# A helical minibinder against a RdgB/HAM1 pyrophosphatase

This site asks a binder to cover exposed phenylalanines and leucines while accommodating the charged side chains and loop backbone around them. Burying hydrocarbon is generally favorable, but taking water from a polar group carries a cost unless another partner replaces it. The target was a bacterial non-canonical purine NTP pyrophosphatase of the RdgB/HAM1 family, and the binder was a 66-residue design that met it with two helices.

Target sequence: MSKLKLSDLTVVTSSVYKLSEINEILGTNHKVSKLDIPEIQSLDLDEVIENKAKSAYEKVKKPVLVEDVSFEIKILKGLPGTFIKFFLKTLGTEGTVALVKGKNTTTKVTAAAAIYNGKNLKIFKGIVHGTLSPKDHGKFGFGFDKVFIPRGYKQTLAQMPPSLKNKISHRAKALKKVLAFLDSQSQ

Starting binder: SPEEKEARKQALLAKWRRIKEIFLEILQRAIDDEGLSDDDRELFKNIRALLNRVFSRFKERFAASQ

The predicted pose of the binder on its target:
């Protein structure tokens, strides 16, 4: 891969909330994308993010950064996985957790960040384990944040101010690996 | 346009139908697993029934939004 700088990347997302977190973690000021990037329907996060990166590149024609998440509840055999957004939209946060009410709520959250320059694809993952609250708590964040309690903490991600969330989250872990990779190329 | 709205609606319905198919397949394999506890089997059966109701209700909402 040609030497790639953070400033060369176009962050492609239509989510204002996701973009805000990406910008804070990376120290950037990208604008939300209006591009309609097709998303494949697969529980394989690697397959989803690879397709998203290639589709984003075809629309932008510049090196891209894309991100996606898998929300894997252990007792549900890893469901909803990459379909978490549809579950949240259909059932809400509390409705999604109600599927496992009174049972083991062990959950693994994986963020995959991909950079693609039209020739080479790199995928970076951040993983956080935790449990689920049966009720929404907190006023920050977005998505599943009001019900996800990361291991080592007693509060949901939504009870954490952005400064804390963006140090410990799945997204932060993935994006820190992007930064490390880009830094290693400048040497 | 009305044609673009309908195309977008049909694409969304197809996407949800595919997600439902994937989930039902995984749930059915779990239900058929003889090593699964009775409690977990009932959990998966209840989730299957709920998913069927959710997708039916979702289709009705799109039909009503015409």
């Amino acid at each position: 891969m040609s030497k790639l700088k953070l400033s060369d990347l176009t962050v492609v997302t239509s989510s204002v909330y996701k973009l805000s977190e990406i910008n804070e973690i990376l120290g950037t000021n990208h604008k939300v994308s209006k591009l309609d990037i097709p998303e494949i329907q697969s529980l394989d996060l690697d397959e989803v993010i690879e397709n998203k990166a290639k589709s984003a590149y075809e629309k932008v024609k510049k090196p891209v950064l894309v991100e996606d998440v898998s929300f894997e509840i252990k007792i549900l055999k890893g469901l909803p996985g990459t379909f978490i957004k549809f579950f949240l939209k259909t059932l809400g946060t509390e409705g999604t957790v109600a599927l496992v009410k009174g049972k083991n709520t062990t959950t693994k959250v994986t963020a995959a960040a991909a950079i693609y320059n039209g020739k080479n694809l790199k995928i970076f993952k951040g993983i956080v384990h935790g449990t689920l609250s049966p009720k929404d708590h907190g006023k920050f964040g977005f998505g599943f944040d009001k019900v996800f309690i990361p291991r080592g903490y007693k509060q949901t991600l939504a009870q954490m101010p952005p400064s804390l969330k963006n140090k410990i989250s799945h997204r932060a872990k993935a994006l820190k690996k992007v930064l490390a990779f880009l830094d290693s190329q400048s040497q | 346009s009305p044609e673009e709205k309908e195309a977008r609606k049909q694409a969304l319905l197809a996407k949800w139908r595919r997600i439902k198919e994937i989930f039902l397949e995984i749930l059915q394999r779990a239900i058929d697993d003889e090593g699964l506890s009775d409690d977990d089997r009932e959990l998966f059966k209840n989730i299957r029934a709920l998913l069927n109701r959710v997708f039916s209700r979702f289709k009705e909402r799109f039909a009503a939004s015409q």

All structures and changes in binding described here were computed, not measured. Each variant was built on and compared with the reference, meaning the best design up to that point.

## The loop around target Lys77 and Leu79

The first variant, F23T+I26Y, altered helix 1. Binder Phe23 lay against target Leu79, Pro80, Phe83 and Phe87, while Ile26 touched only Leu79. The predicted result was a large enhancement of binding, and this became the reference.

Thr23 kept only the Phe87 contact, but Tyr26 spanned target Leu43, Lys77 and Leu79 and hydrogen-bonded to the Lys77 backbone. Binder Leu27 also reached Leu79, and binder Ile19 and Ile22 met target Gln41. Redistributing bulk may have seated the helix better, though neither edit could be credited alone.

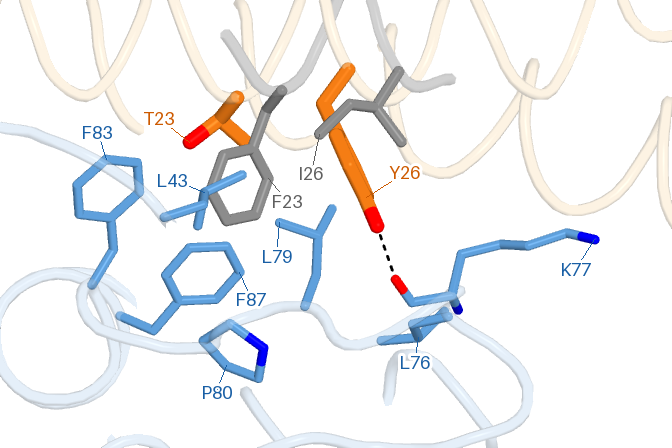
F23T+I26Y near target Leu43, Lys77, Leu79, Phe83 and Phe87, with old side chains in gray, new ones in orange and target residues in blue. Each close-up shows one of several predicted models, with close polar atoms joined by dashes; the description keeps to bonds found in a majority of the models.

L27H replaced the binder leucine now resting on target Leu79. Swapping in histidine was predicted to leave a far weaker binder. His27 found no lasting partner, and binder Thr23, Ile47 and Phe55 lost contacts too. The polar ring was probably a poor cover for an aliphatic side chain. Leucine stayed.

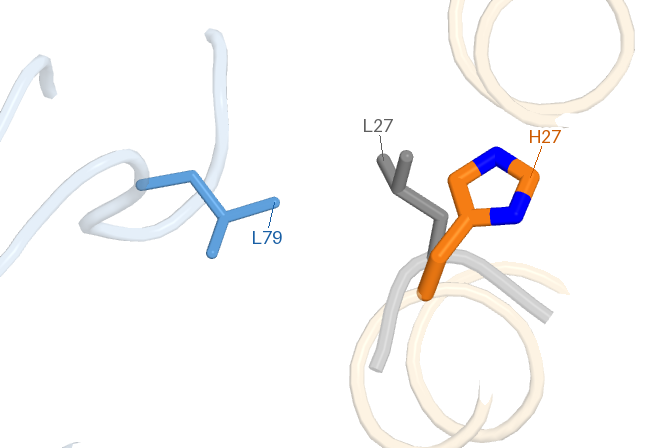
L27H beside target Leu79.

On helix 2, F44D removed a ring that lay across target Ile75, Leu76 and Lys77. When this was modeled, the complex was greatly destabilized, so Phe44 was retained. Asp44 made no steady contact. Binder Glu34 and Asp40 formed salt bridges with Lys77, but these apparently could not repay the loss of nonpolar packing.

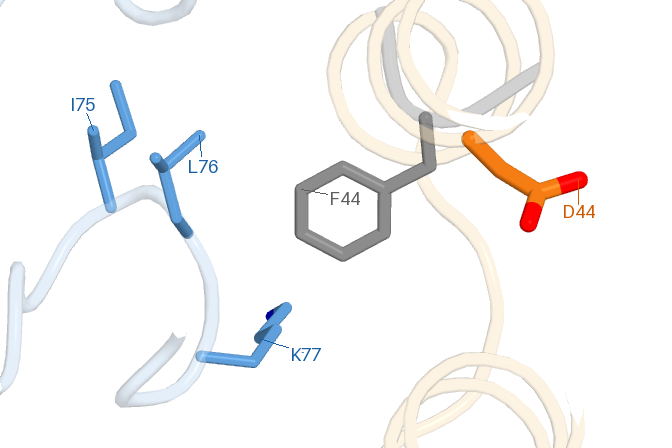
F44D beside target Ile75, Leu76 and Lys77.

## The charged edges at target Glu39 and Lys77

K15I+A30M changed binder Lys15, which formed a salt bridge with target Glu39 and touched Gln41, and binder Ala30, which had no regular partner. This binder was predicted to stick less well than the reference and was set aside. Met30 reached target Lys77, while Ile15 kept Gln41 but could not pair with Glu39. The missing salt bridge was a plausible cause, although the edits were not separated.

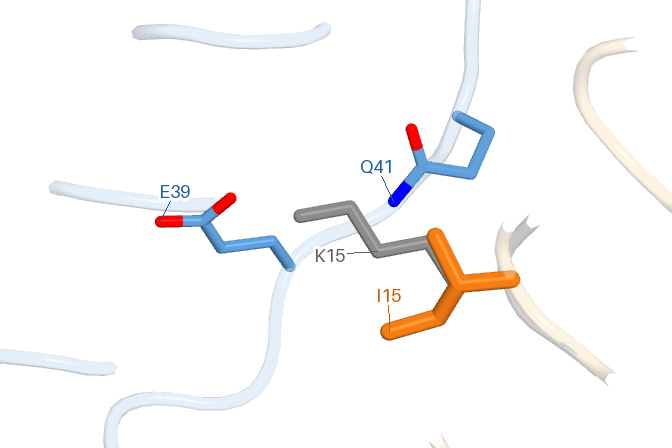
K15I beside target Glu39 and Gln41.

A30R put a long, charged side chain in place of the same unengaged alanine. The variant lost predicted affinity and was dropped. Arg30 lay against target Lys77, and binder Phe44 and Phe55 lost target Ile75 and Thr90, respectively. Bringing two positive charges together may have outweighed the added contact.

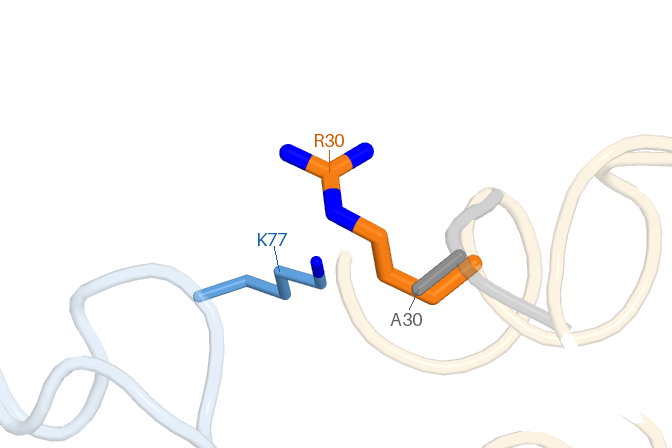
A30R beside target Lys77.

A30I gave that alanine's position a branched hydrocarbon instead. Computed binding strength was higher than for the reference, and the edit was carried forward. Ile30 also met target Lys77, presumably covering the lysine's methylene groups without repelling its charge. Binder Phe44 lost target Ile75 here too, so that loss alone was unlikely to explain the previous two results.

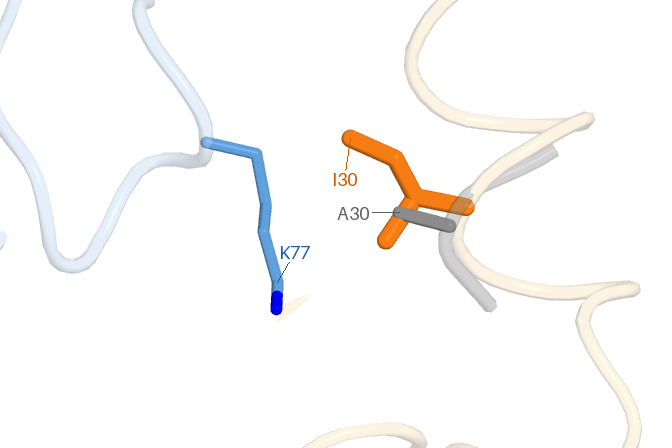
A30I beside target Lys77.

## The aromatic patch and its surroundings

I19F+L51F enlarged binder Ile19, which touched target Gln41, Phe83 and Phe86, and binder Leu51, which touched target Phe87 and Leu99. What followed was a severe impairment of predicted binding, and neither edit was kept.

Both new rings met Phe87, but Phe19 gave up Gln41, and Phe51 exchanged Leu99 for target Leu91. The salt bridge from binder Lys15 to target Glu39 also disappeared. The combined bulk may have shifted the helices, so matching aromatic with aromatic did not ensure a fit.

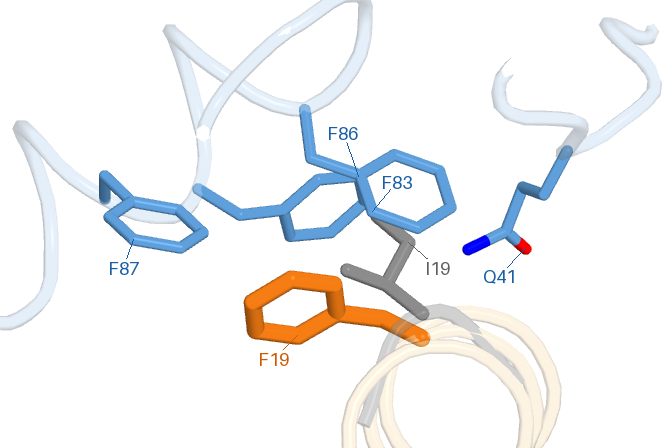
I19F among target Gln41, Phe83, Phe86 and Phe87.

E3A+E21Q neutralized two binder glutamates, neither in steady contact with the target. The swap was predicted to leave an about equally good binder, and the reference stood. Ala3 and Gln21 were just as unengaged, which probably explained the indifference.

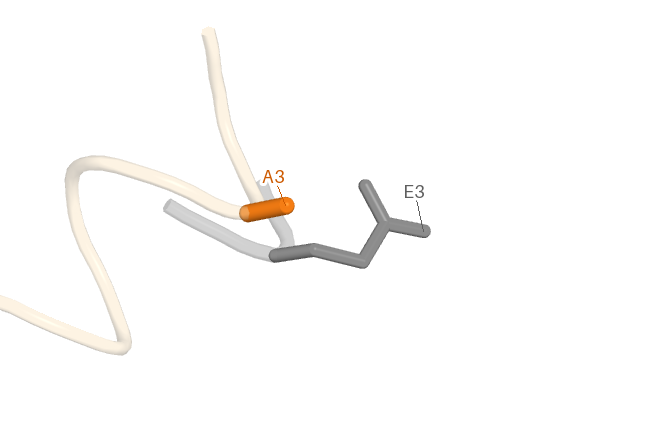
E3A, with no target residue close enough to be drawn.

W16Y+L43F involved both helices. Binder Trp16 rested on target Phe86 and Lys89, while the binder's Leu43 only grazed target Leu99, Lys101 and Lys103. In the model the complex was stabilized, and this variant became the reference.

Tyr16 kept Phe86, Phe43 settled against target Leu76 and Lys103, and binder Ile47 regained a contact with Leu99 that had lapsed with A30I. Filling loose space at position 43 was a reasonable explanation, but the smaller ring at 16 could also have contributed.

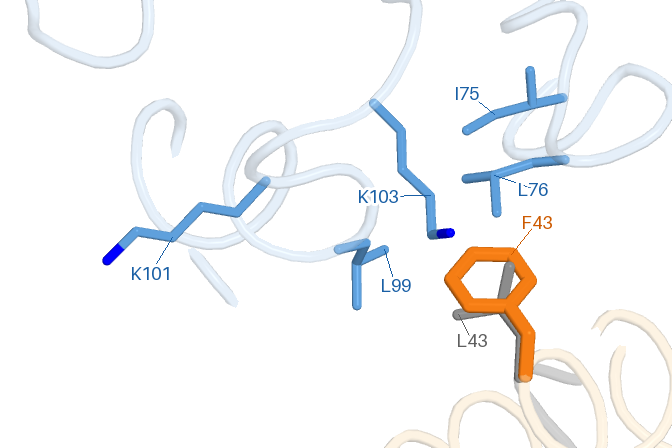
Binder edit L43F among target Ile75, Leu76, Leu99, Lys101 and Lys103.

T23F+I47M restored the original ring at binder position 23, where threonine merely brushed target Leu79, Phe83 and Phe87, and replaced the isoleucine on target Leu99. The resulting binder was expected to hold less well than the reference and was not retained.

Phe23 engaged Leu79 and Phe87, and Met47 added target Leu76. However, binder Tyr26 no longer packed against target Lys77, nor binder Val54 against target Thr90. Extra bulk at either position may have disturbed the surrounding fit.

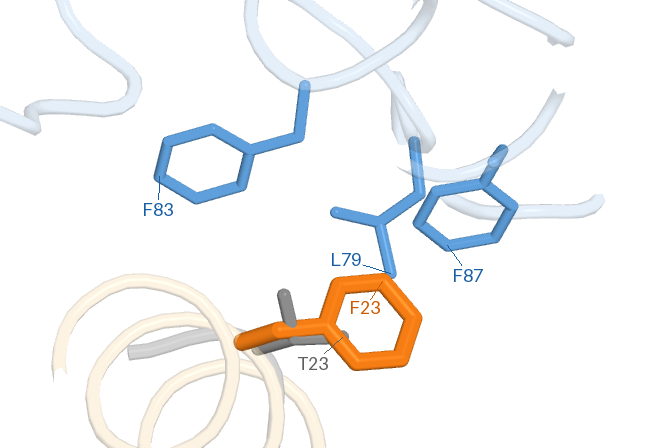
T23F beside target Leu79, Phe83 and Phe87.

I19E+F58I altered the binder isoleucine lying on target Gln41, Phe83 and Phe86, and the phenylalanine covering target Phe86, Lys89 and Thr90. The variant gave up predicted affinity and was discarded. Glu19 kept the same neighbors, whereas Ile58 reached only Phe86. Either a carboxylate pressed against aromatic rings or the reduced coverage at 58 could have been responsible.

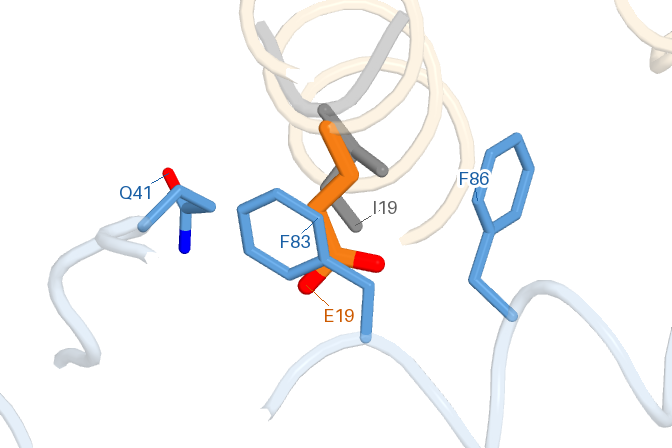
I19E beside target Gln41, Phe83 and Phe86.

I19V+T23M trimmed that same isoleucine and lengthened the threonine that skimmed target Leu79, Phe83 and Phe87. Modeled binding strength was lower, leaving the reference unchanged. Val19 preserved its partners and Met23 met Leu79 and Phe87, but binder Tyr26 again lost its packing against target Lys77. This recurrence suggested crowding from a larger residue at 23, though valine may also have filled its space less well.

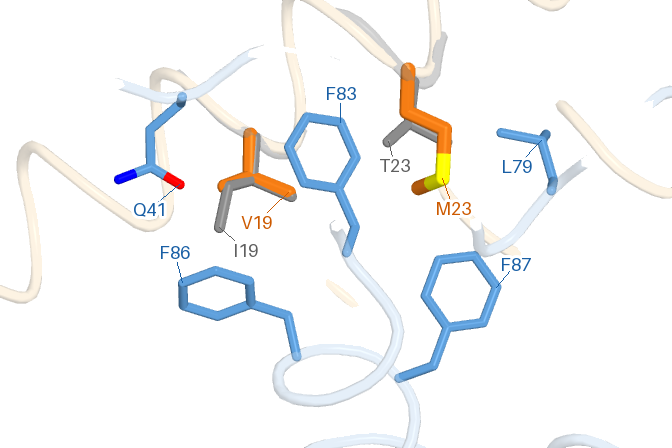
I19V+T23M near target Gln41, Leu79, Phe83, Phe86 and Phe87.

F55V shrank a binder side chain that spanned target Phe86, Phe87 and Thr90. Predicted binding was impaired, and Phe55 stayed. Val55 reached only Phe86, while binder Leu51 lost target Leu99 and binder Phe58 lost Phe86. The ring seemed both to cover the target helix and to support the packing of its own neighbors.

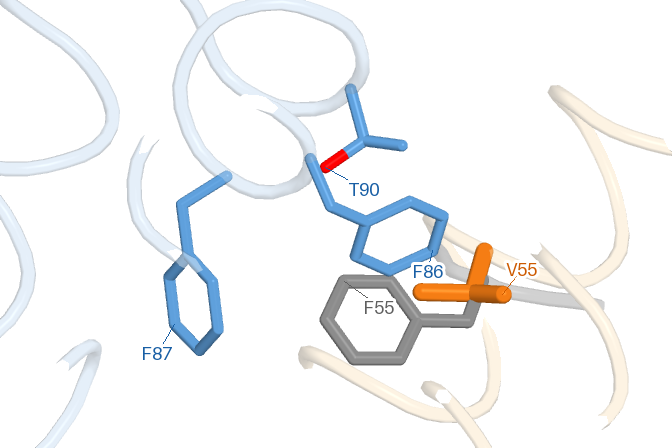
F55V beside target Phe86, Phe87 and Thr90.

## Target Leu99 and the periphery

I47V took one carbon from the binder residue touching target Leu99. The edit left a binder of about equal predicted strength and was not adopted. Val47 made only glancing contact with target Leu76 and Leu99, suggesting that close packing here contributed little.

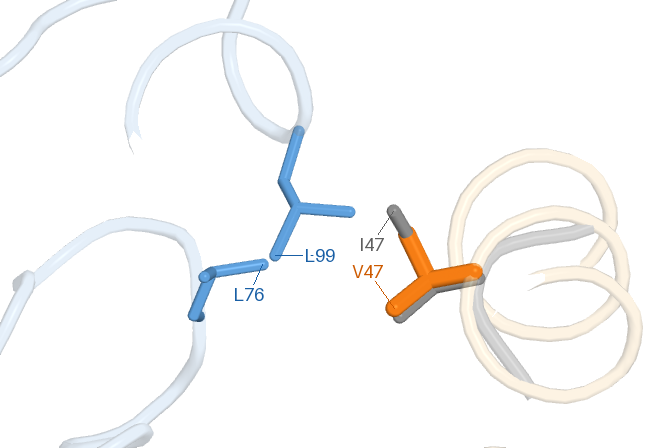
I47V beside target Leu76 and Leu99.

I30M+I47L exchanged the binder isoleucines on target Lys77 and Leu99, respectively. The modeled complex was essentially as stable as before, so the reference remained. Both replacements kept those partners, and binder Phe43 shifted from target Lys103 to Lys101. Both positions appeared to accept other nonpolar shapes, which also pointed, without proof, to K15I as the liability in K15I+A30M.

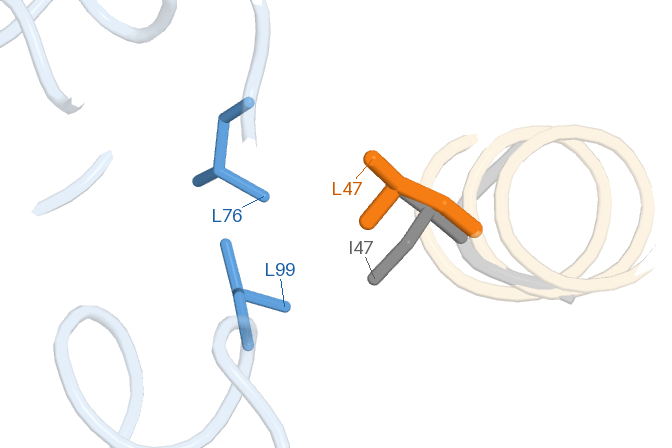
I47L beside target Leu76 and Leu99.

E21Q+N52D removed a negative charge from helix 1 and added one to helix 2, at binder positions with no persistent target contact. This binder was predicted to stick about as well as the reference, which was kept. Neither new residue engaged the target, so the relocated charge probably had little to act on.

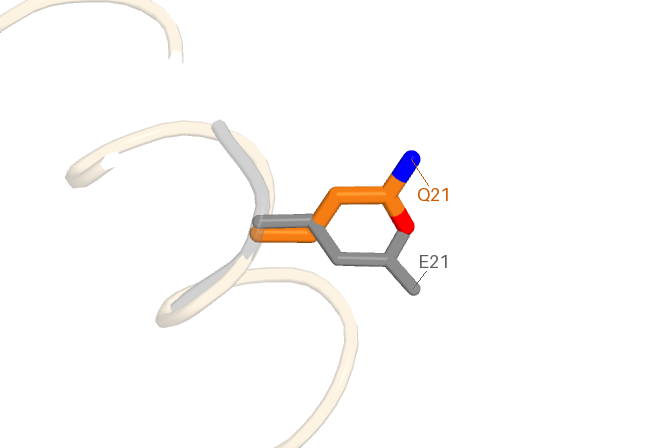
E21Q, with no target residue near enough to be shown.

## Between target Leu43 and Leu79

Y26R replaced the binder tyrosine that touched target Leu43, Lys77 and Leu79 and hydrogen-bonded to the Lys77 backbone. The variant roughly kept the predicted affinity of the reference, without displacing it. Arg26 retained Leu43 and Leu79 but lost Lys77, hydrogen bond included.

Reaching across the leucines, which arginine's long stem can do, may therefore have mattered more than that bond. This also cautioned against blaming the bulky position 23 variants solely on their lost contact between Tyr26 and Lys77.

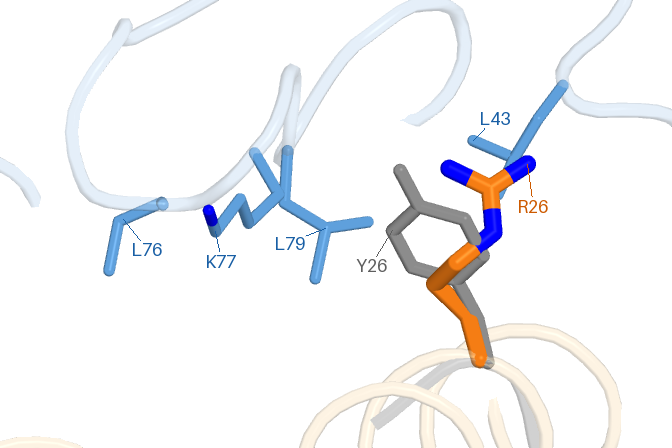
Y26R among target Leu43, Leu76, Lys77 and Leu79.

## The whole interface

The best design carried F23T+I26Y, A30I and W16Y+L43F. It was predicted to bind far better than the start, and its interface was modeled with confidence.

Final binder: SPEEKEARKQALLAKYRRIKEITLEYLQRIIDDEGLSDDDREFFKNIRALLNRVFSRFKERFAASQ

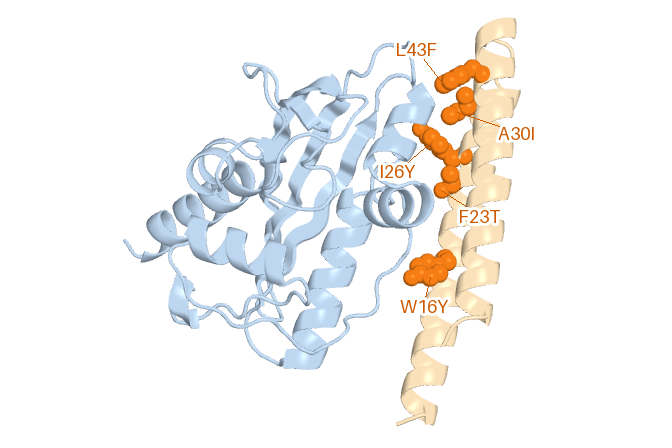
The final complex, with the target in pale blue, the binder in pale orange and side chains that differ from the start as orange spheres.

The predictions favored broad nonpolar coverage from both binder helices. The clearest evidence, from single edits, supported Leu27 on target Leu79, Phe44 on target Leu76 and Lys77, Phe55 on target Phe86, Phe87 and Thr90, and an uncharged, hydrophobic residue such as Ile30 against target Lys77.

Paired edits gave less direct support to a moderately sized aliphatic residue at binder positions 19 and 51, a small one at 23, aromatic rings at 16, 43 and 58, and Lys15 opposite target Glu39. Binder position 26 accepted tyrosine or arginine, both long enough to span target Leu43 and Leu79. Binder position 47 tolerated several aliphatic shapes, and the edits at 3, 21 and 52 made little difference.

The predictions argued against polar or charged replacements in the hydrophobic contacts, a positive charge at binder position 30, shrinking the ring at 55, and crowding the target's phenylalanines with extra bulk. They favored side chains sized to cover the target while leaving their neighbors in place.